A lone tryptophan sits in a loop at this binding site, among acidic and aromatic side chains. It belongs to the target, an SMI1/KNR4 family protein from an unclassified Ruminococcus.

Target sequence: MNIAEKYMTDMELNEPSNPLEINKTEDKLKIKFPEQYKKFLLSHNGAEGSIGENSYLVIWSIEDIISLNEEYGVFEFTPEILYFGSDGGDMAYAFDRRNSAVKIVEIPFESISVNDAVTLSDDFDDFIKLIYNR

Starting nanobody: QVQLQESGGGLVQAGDSLRLSCTTSGSINSFFAVGWFRQAPGEEREFGASIAINGVTNYADSVKGRFTISRDNAKNTVYLQMNSLKAEDTAVYYCAAKENYDRPFKESPDYWGQGTQVTVSS

The two are predicted to dock like this:
């Protein structure tokens, strides 16, 4: 059972992404997305809803990644961080690329500093499990 | 119900300055972004400027360097300072806000004000 079938049963899951759109986005951003995240997008190009007993999760579609990160000032102020979703409220979820291994962090949308980021997990699947169990 | 109230429009001469205000009915911090669009007669509504909850500002190329967006959280108000006004800036200016963090503001604001007319004569 994949992570969506196990942990995301109460969420609205989007239709699959086009692999070409993922590649175009990686090329434009000059980054490599984590393989687990790309695998998720190939099945569901974003998702939104309740997860676990206490949490809400939004994962953005690939088409919105660049413009939302631009609107939040990522490329100007926090280029080491790339937002990919939110808790549906004040907290963004992001890939933190400051180290050789990409980690997943949470950071308030009100912030413009990487110092406010809190590390949640070492990969995307563990991130989903963590939010589910919160 | 969310309400956005614009003020500060009017008739001015080219080269003048004007400041628009937009006051929100609730806390401005409940919005992910607040900003301004404008619509000249016979044209589509176009993005002008926005300010996100983290203070990051964005501007259309046509106003960059002349317009400045800012906000005052204590007053639940966003300002658009318009300097070096040109006849082409003549339009109805709409305040817009977005509660949803998960769609781009420029493409899909959630709420709109009624608009305030700005007329720039040469």
């Amino acid at each position: 059972m994949n992570i969506a079938e196990k942990y995301m049963t109460d969420m609205e899951l989007n239709e699959p992404s086009n692999p070409l759109e993922i590649n175009k986005t990686e090329d434009k951003l000059k980054i490599k997305f984590p393989e687990q995240y790309k695998k998720f997008l190939l099945s569901h190009n974003g998702a939104e809803g309740s997860i676990g007993e206490n949490s809400y999760l939004v994962i953005w579609s690939i088409e919105d990644i660049i413009s939302l990160n631009e609107e939040y000032g990522v490329f100007e102020f926090t280029p080491e961080i790339l937002y990919f979703g939110s808790d549906g409220g004040d907290m963004a979820y992001a890939f933190d690329r400051r180290n050789s291994a990409v980690k997943i962090v949470e950071i308030p949308f009100e912030s413009i500093s990487v110092n406010d980021a809190v590390t949640l997990s070492d990969d995307f699947d563990d991130f989903i499990k963590l939010i589910y169990n919160r | 119900q969310v309400q956005l109230q614009e003020s500060g429009g009017g008739l001015v001469q080219a080269g003048d300055s004007l400041r628009l205000s937009c006051t929100t009915s609730g806390s401005i911090n409940s919005f992910f972004a607040v900003g301004w669009f404008r619509q000249a007669p016979g044209e589509e509504r176009e993005f002008g400027a926005s300010i996100a909850i983290n203070g990051v500002t964005n501007y259309a190329d046509s106003v960059k360097g002349r317009f400045t967006i800012s906000r005052d959280n204590a007053k639940n108000t966003v300002y658009l300072q318009m300097n070096s006004l040109k006849a082409e800036d003549t339009a109805v200016y709409y305040c817009a806000a977005k509660e949803n963090y998960d769609r781009p503001f420029k493409e899909s604001p959630d709420y709109w004000g009624q608009g305030t007319q700005v007329t720039v004569s040469s």

All structures and binding outcomes here are computer predictions, not measurements. Numbering runs sequentially along each chain, not by an antibody scheme. Each round edits the parent, the best nanobody so far, in its binding loops, CDR1 to CDR3.

Problem: Round 1 puts methionine in place of Asn54 (CDR2), glutamate in place of Asp102 and tyrosine in place of Pro104 (both CDR3). What happens?

Solution: Predicted binding is far weaker. In the parent, Asn54 hydrogen-bonds to the target's Tyr72 backbone, Asp102 makes only glancing contact, and Pro104 rests against target Asp64, Ser67 and Leu68. The variant cannot be placed reliably, so contacts cannot assign blame.

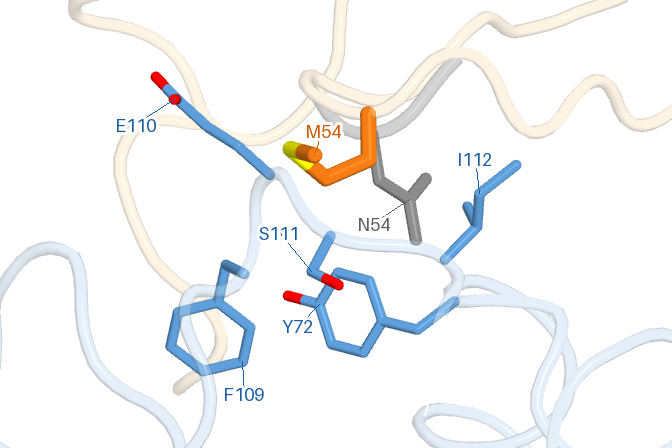
Methionine (orange) in place of Asn54 (gray), overlaid on the parent's pose, with target Tyr72, Glu110 and Ile112 in blue. Here and below, any dashes link polar atoms that lie close in one sampled model; the text goes by what most predictions agree on, which may be fewer bonds.

Problem: How does round 2 fare, with asparagine in place of Phe32 (CDR1), glycine in place of Asn54 and tryptophan in place of Phe105 (CDR3)?

Solution: It is predicted to be neutral, and the parent stays. Gly54 loses the hydrogen bond to target Tyr72, but Asn32 makes one, and Trp105 adds packing on target Glu71. Elsewhere, salt bridges appear while other contacts go, so gains and losses may cancel.

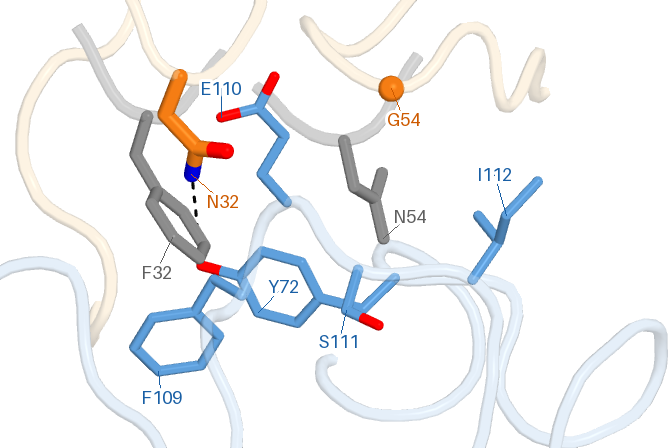
Glycine in place of Asn54 and asparagine in place of Phe32, near target Tyr72 and Phe109.

Problem: Round 3 tries aspartate in place of Ala52 (CDR2), methionine in place of Asn54 and tryptophan in place of Pro104. What follows?

Solution: Predicted affinity falls steeply, and no dependable pose emerges. Ala52 grazes target Glu71, which might repel an aspartate, and tryptophan may overfill the proline's space. Neither idea is tested separately.

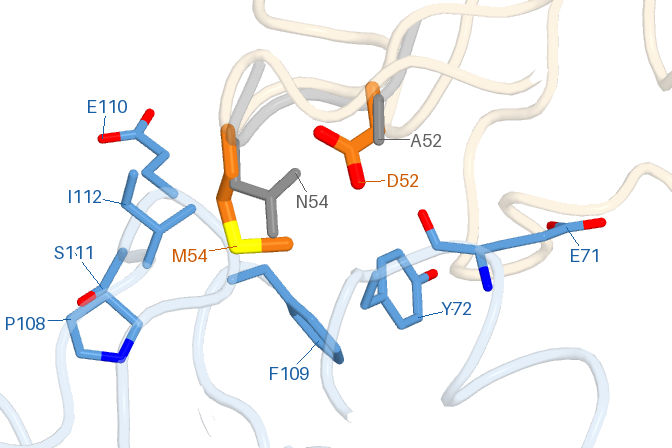
Methionine in place of Asn54 and aspartate in place of Ala52, overlaid on the parent's pose beside target Glu71 and Tyr72.

Problem: What does tyrosine in place of Pro104 do alone, in round 4?

Solution: It brings a large predicted loss, again without a reliable pose. A bulky ring probably cannot fit against the target helix bearing Ser67 and Leu68. This edit alone could account for round 1.

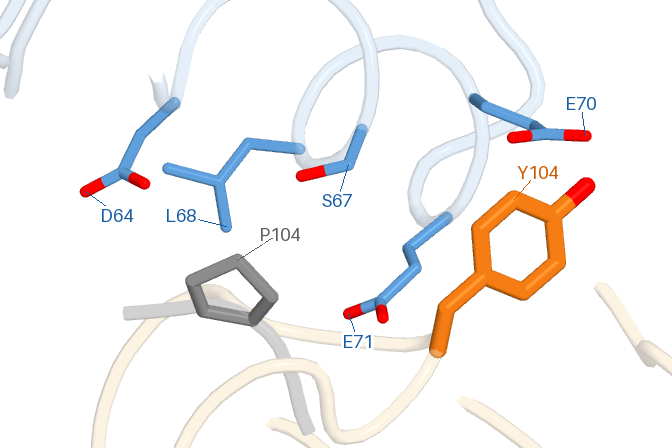
Tyrosine in place of Pro104, overlaid on the parent's pose beside target Asp64, Ser67 and Leu68.

Problem: Round 5 pairs threonine in place of Asn58 (CDR2) with glutamate in place of Lys106 (CDR3). What is the effect?

Solution: The pair is predicted to weaken binding. Thr58 loses the asparagine's faint contact, and the backbone hydrogen bond from position 106 to target Glu71 disappears. Repulsion between the glutamates may contribute.

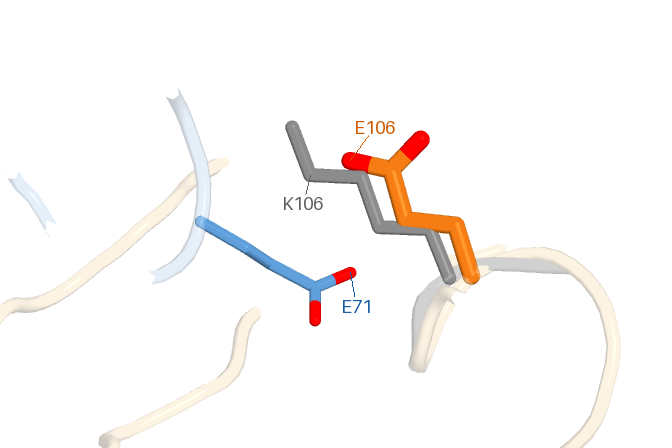
Glutamate in place of Lys106, with target Glu71.

Problem: How does threonine in place of Pro104 fare in round 6?

Solution: It is predicted to be strongly deleterious. No trustworthy pose shows what replaces the proline's packing. Threonine is fairly small, so its branched shape or a change in loop conformation may matter.

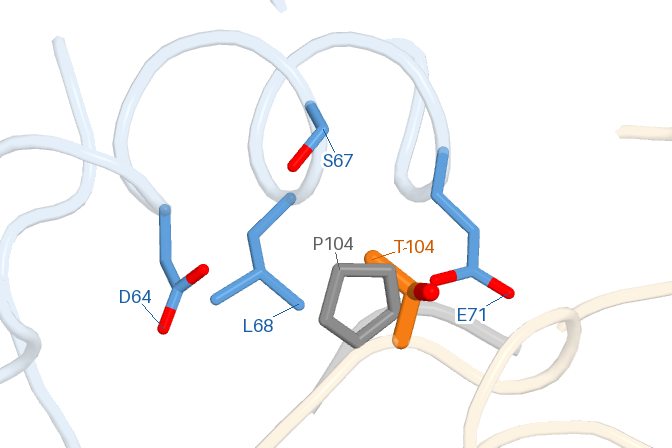
Threonine in place of Pro104, near target Asp64, Ser67, Leu68 and Glu71.

Problem: Round 7 combines methionine in place of Ile53 (CDR2), serine in place of Asn54 and tyrosine in place of Phe105. What results?

Solution: Predicted affinity falls. Met53 keeps target Glu110 but loses Phe109, while Ser54 gives up the bond to target Tyr72 and most of its packing. Tyr105 retains its backbone bond, so a looser CDR2 seems the likelier cause.

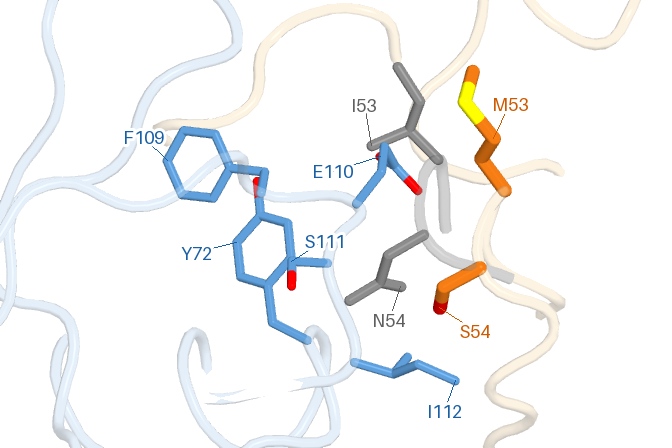
Serine in place of Asn54 and methionine in place of Ile53, near target Tyr72, Phe109 and Glu110.

Problem: What comes of round 8, with methionine in place of Val34 (CDR1) and serine in place of Pro104?

Solution: Predicted binding is stronger, and this becomes the parent. Ser104 trades the proline's packing for a hydrogen bond to target Glu71, although binder Ile53 and Lys106 lose contacts. A small, unbranched hydroxyl side chain plausibly suits that carboxylate. Position 34 has no lasting target contact before or after, but could help indirectly.

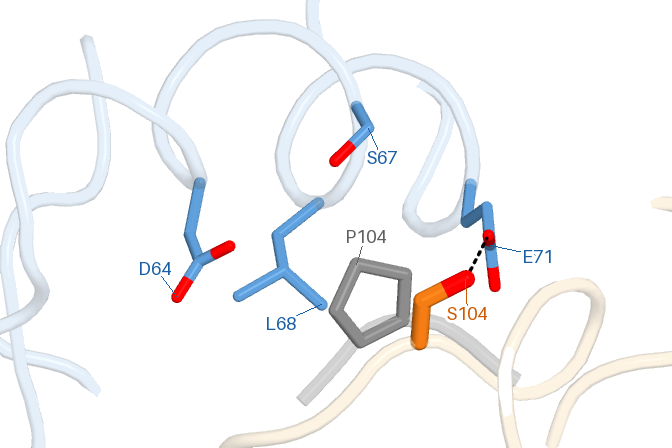
Serine in place of Pro104, near target Ser67, Leu68 and Glu71.

Problem: Round 9 puts aspartate in place of Phe32 and glycine in place of Ser104. What happens?

Solution: The predicted loss is large, and the variant finds no convincing pose. The edits remove a ring that now leans on target Tyr72 and the serine that bonds to target Glu71. Either could matter, as could adding an acid near an acidic surface.

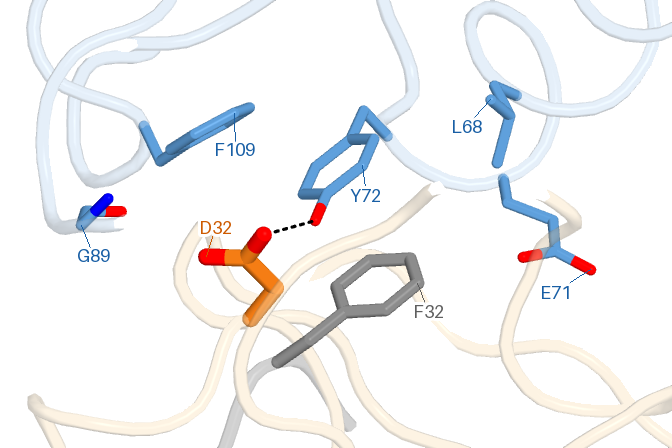
Aspartate in place of Phe32, near target Glu71, Tyr72 and Phe109.

Problem: What does arginine in place of Tyr101 (CDR3) do in round 10?

Solution: Predicted affinity rises, and the edit is carried forward. Tyrosine lies against target Gly89, Asp90 and Phe109. Arginine keeps the Phe109 contact and the backbone hydrogen bond to target Tyr72, and forms a salt bridge with Asp90. Its long stem apparently preserves useful packing while its tip supplies the complementary charge.

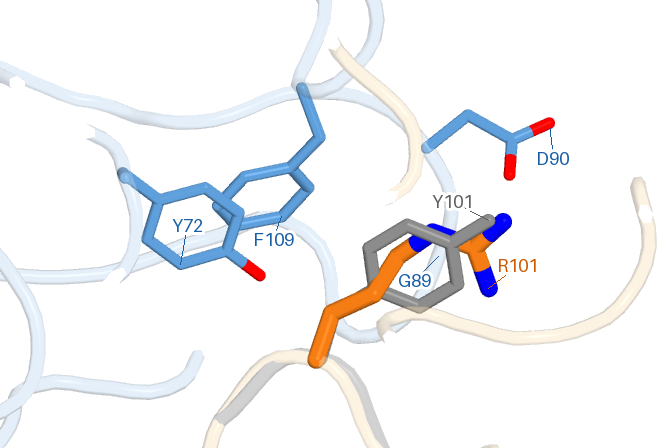
Arginine in place of Tyr101, with target Tyr72, Gly89, Asp90 and Phe109.

Problem: Round 11 tries histidine in place of Asn58 and glycine in place of Ser104. How does it compare?

Solution: Predicted binding is weaker. His58 turns a light touch into packing and hydrogen bonds with the backbone of target Glu70 and Glu71, but Gly104 loses the serine's bond. That loss, or a floppier loop, may outweigh the additions.

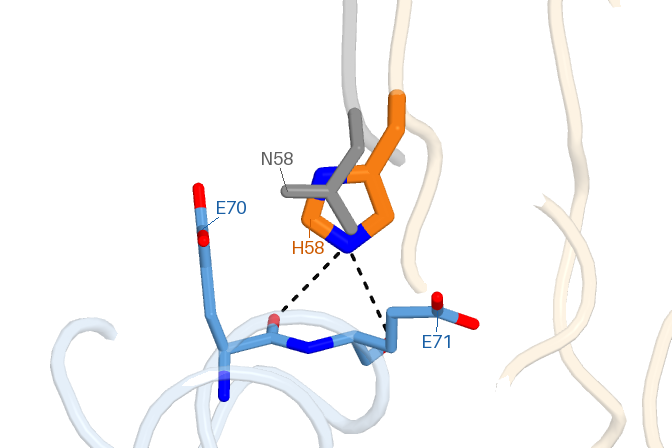
Histidine in place of Asn58, beside target Glu70 and Glu71.

Problem: What about round 12, with isoleucine in place of Val56 (CDR2) and glycine in place of Ser104?

Solution: Predicted affinity drops sharply. Ile56 meets target Tyr72, Gly73 and Phe77 just as valine does, while Gly104 again lacks the bond to target Glu71. Suspicion falls on glycine, though it has not been tested alone.

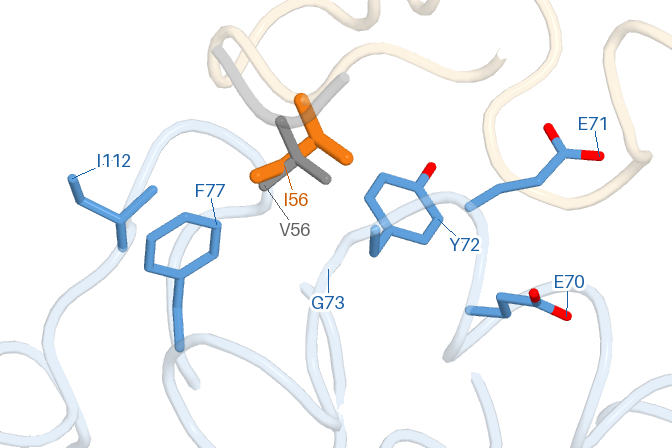
Isoleucine in place of Val56, near target Tyr72, Gly73 and Phe77.

Problem: Round 13 brings arginine in place of Asn54 and phenylalanine in place of Asn100 (CDR3). What follows?

Solution: They are predicted to weaken binding greatly. Arg54 adds hydrogen bonds to the backbone of target Phe109 and Ser111, binder Val56 slips off target Tyr72, and position 100 still has no stable contact. These changes do not explain so large a fall.

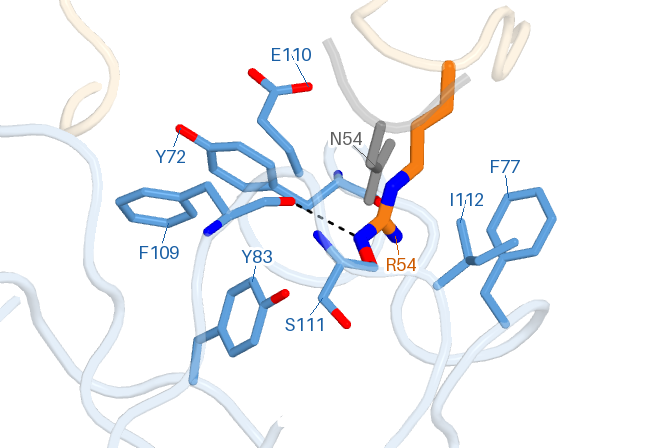
Arginine in place of Asn54, near target Tyr72, Phe109 and Ser111.

Problem: How does round 14 fare, with arginine in place of Ile53 and asparagine in place of Asp102?

Solution: It gives a large predicted loss. Arg53 gains a salt bridge to target Glu110 but loses the parent's packing on Phe109, and binder Asn54 loses its bond to target Tyr72. Asn102 keeps the aspartate's contacts, which points toward disruption of CDR2.

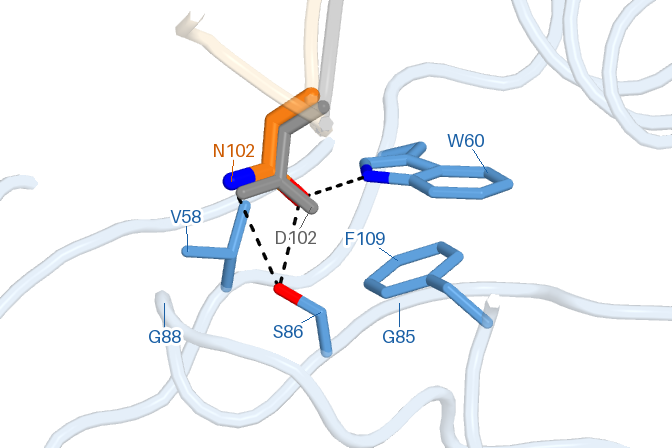
Asparagine in place of Asp102, near target Val58, Trp60 and Ser86.

Problem: Round 15 puts asparagine in place of Asp102, lysine in place of Arg103 and leucine in place of Glu107, all in CDR3. What results?

Solution: The set is predicted to strengthen binding and enters the parent. Asn102, like the aspartate, nestles against target Val58 and Trp60 and hydrogen-bonds to Trp60 and Ser86. Lys103 forms a salt bridge with target Asp64, whereas arginine only brushes the surface. Leu107 makes no steady contact but removes a negative charge near Asp64. Better charge matching is a likely reason, though no edit is isolated.

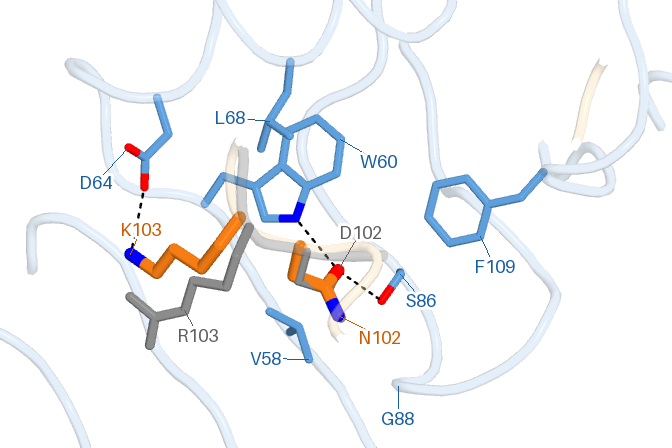
Asparagine in place of Asp102 and lysine in place of Arg103, near target Trp60, Asp64 and Ser86.

Problem: What comes of round 16, with proline in place of Ala52 and asparagine in place of Ser104?

Solution: Predicted binding is much weaker. Pro52 still skims target Glu71, while Asn104 keeps its bond there and adds one to the target's Ser67 backbone. However, binder Phe32 and Val56 lose some packing and Lys103 loses its salt bridge, suggesting that either edit displaces the loops.

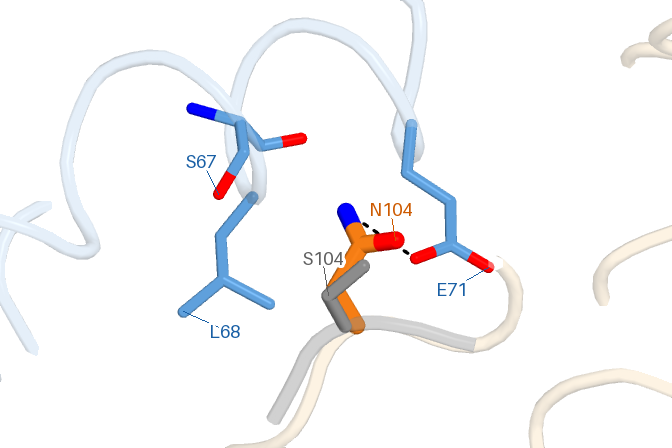
Asparagine in place of Ser104, beside target Ser67, Leu68 and Glu71.

Problem: What does lysine in place of Asn54 do in round 17?

Solution: Predicted affinity is about unchanged, so the parent stays. Lysine keeps the bond to the target's Tyr72 backbone and adds others at Phe109 and Ser111, but binder Val56 loses target Tyr72 and Phe77. The exchange appears roughly even.

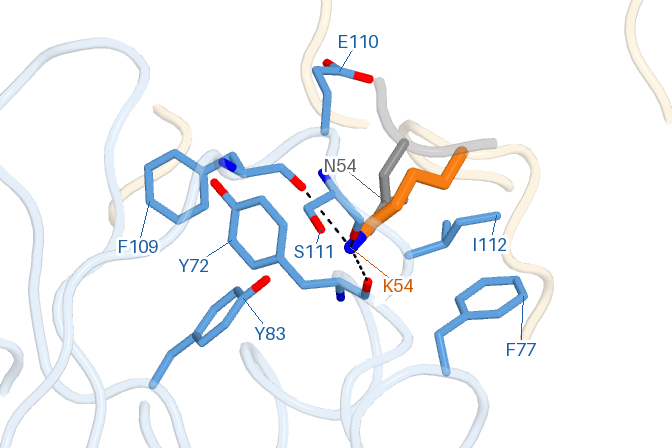
Lysine in place of Asn54, near target Tyr72, Phe77, Phe109 and Ser111.

The best design comes from round 15, with far stronger predicted binding than the start and a confidently modelled interface. It carries Met34, Arg101, Asn102, Lys103, Ser104 and Leu107.

Final sequence: QVQLQESGGGLVQAGDSLRLSCTTSGSINSFFAMGWFRQAPGEEREFGASIAINGVTNYADSVKGRFTISRDNAKNTVYLQMNSLKAEDTAVYYCAAKENRNKSFKLSPDYWGQGTQVTVSS

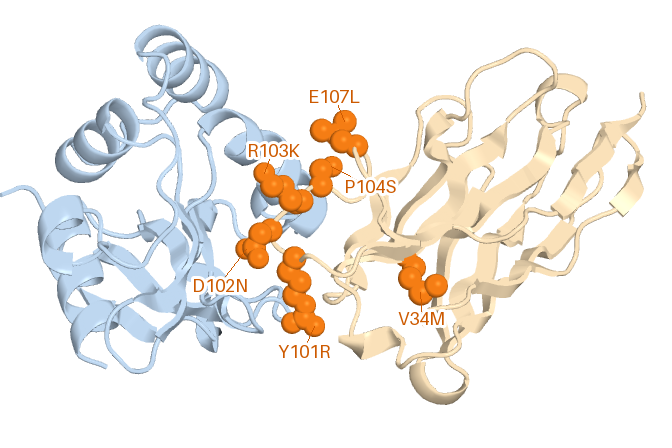
The final complex, with the target pale blue, the binder pale orange and side chains that differ from the start as orange spheres.

The predictions favor a CDR3 that complements the target's acids: arginine at 101 for Asp90, lysine at 103 for Asp64, and serine at 104 and the backbone of 105 for Glu71. Only the arginine's benefit is isolated. Asparagine or aspartate at 102 fits target Trp60 and Ser86. The predictions also favor keeping the binder's hydrophobic packing, with Phe32 on target Leu68 and Tyr72, Ile53 on target Phe109, and Val56 on target Tyr72 and Phe77. Asparagine or lysine at 54 can bond to the target's backbone.

They disfavor tyrosine or threonine at binder position 104 and, less certainly, tryptophan, glycine or asparagine there, or acids near target Asp64 and Glu71. Extra polar contacts are not reliably favored when they come at the cost of existing packing.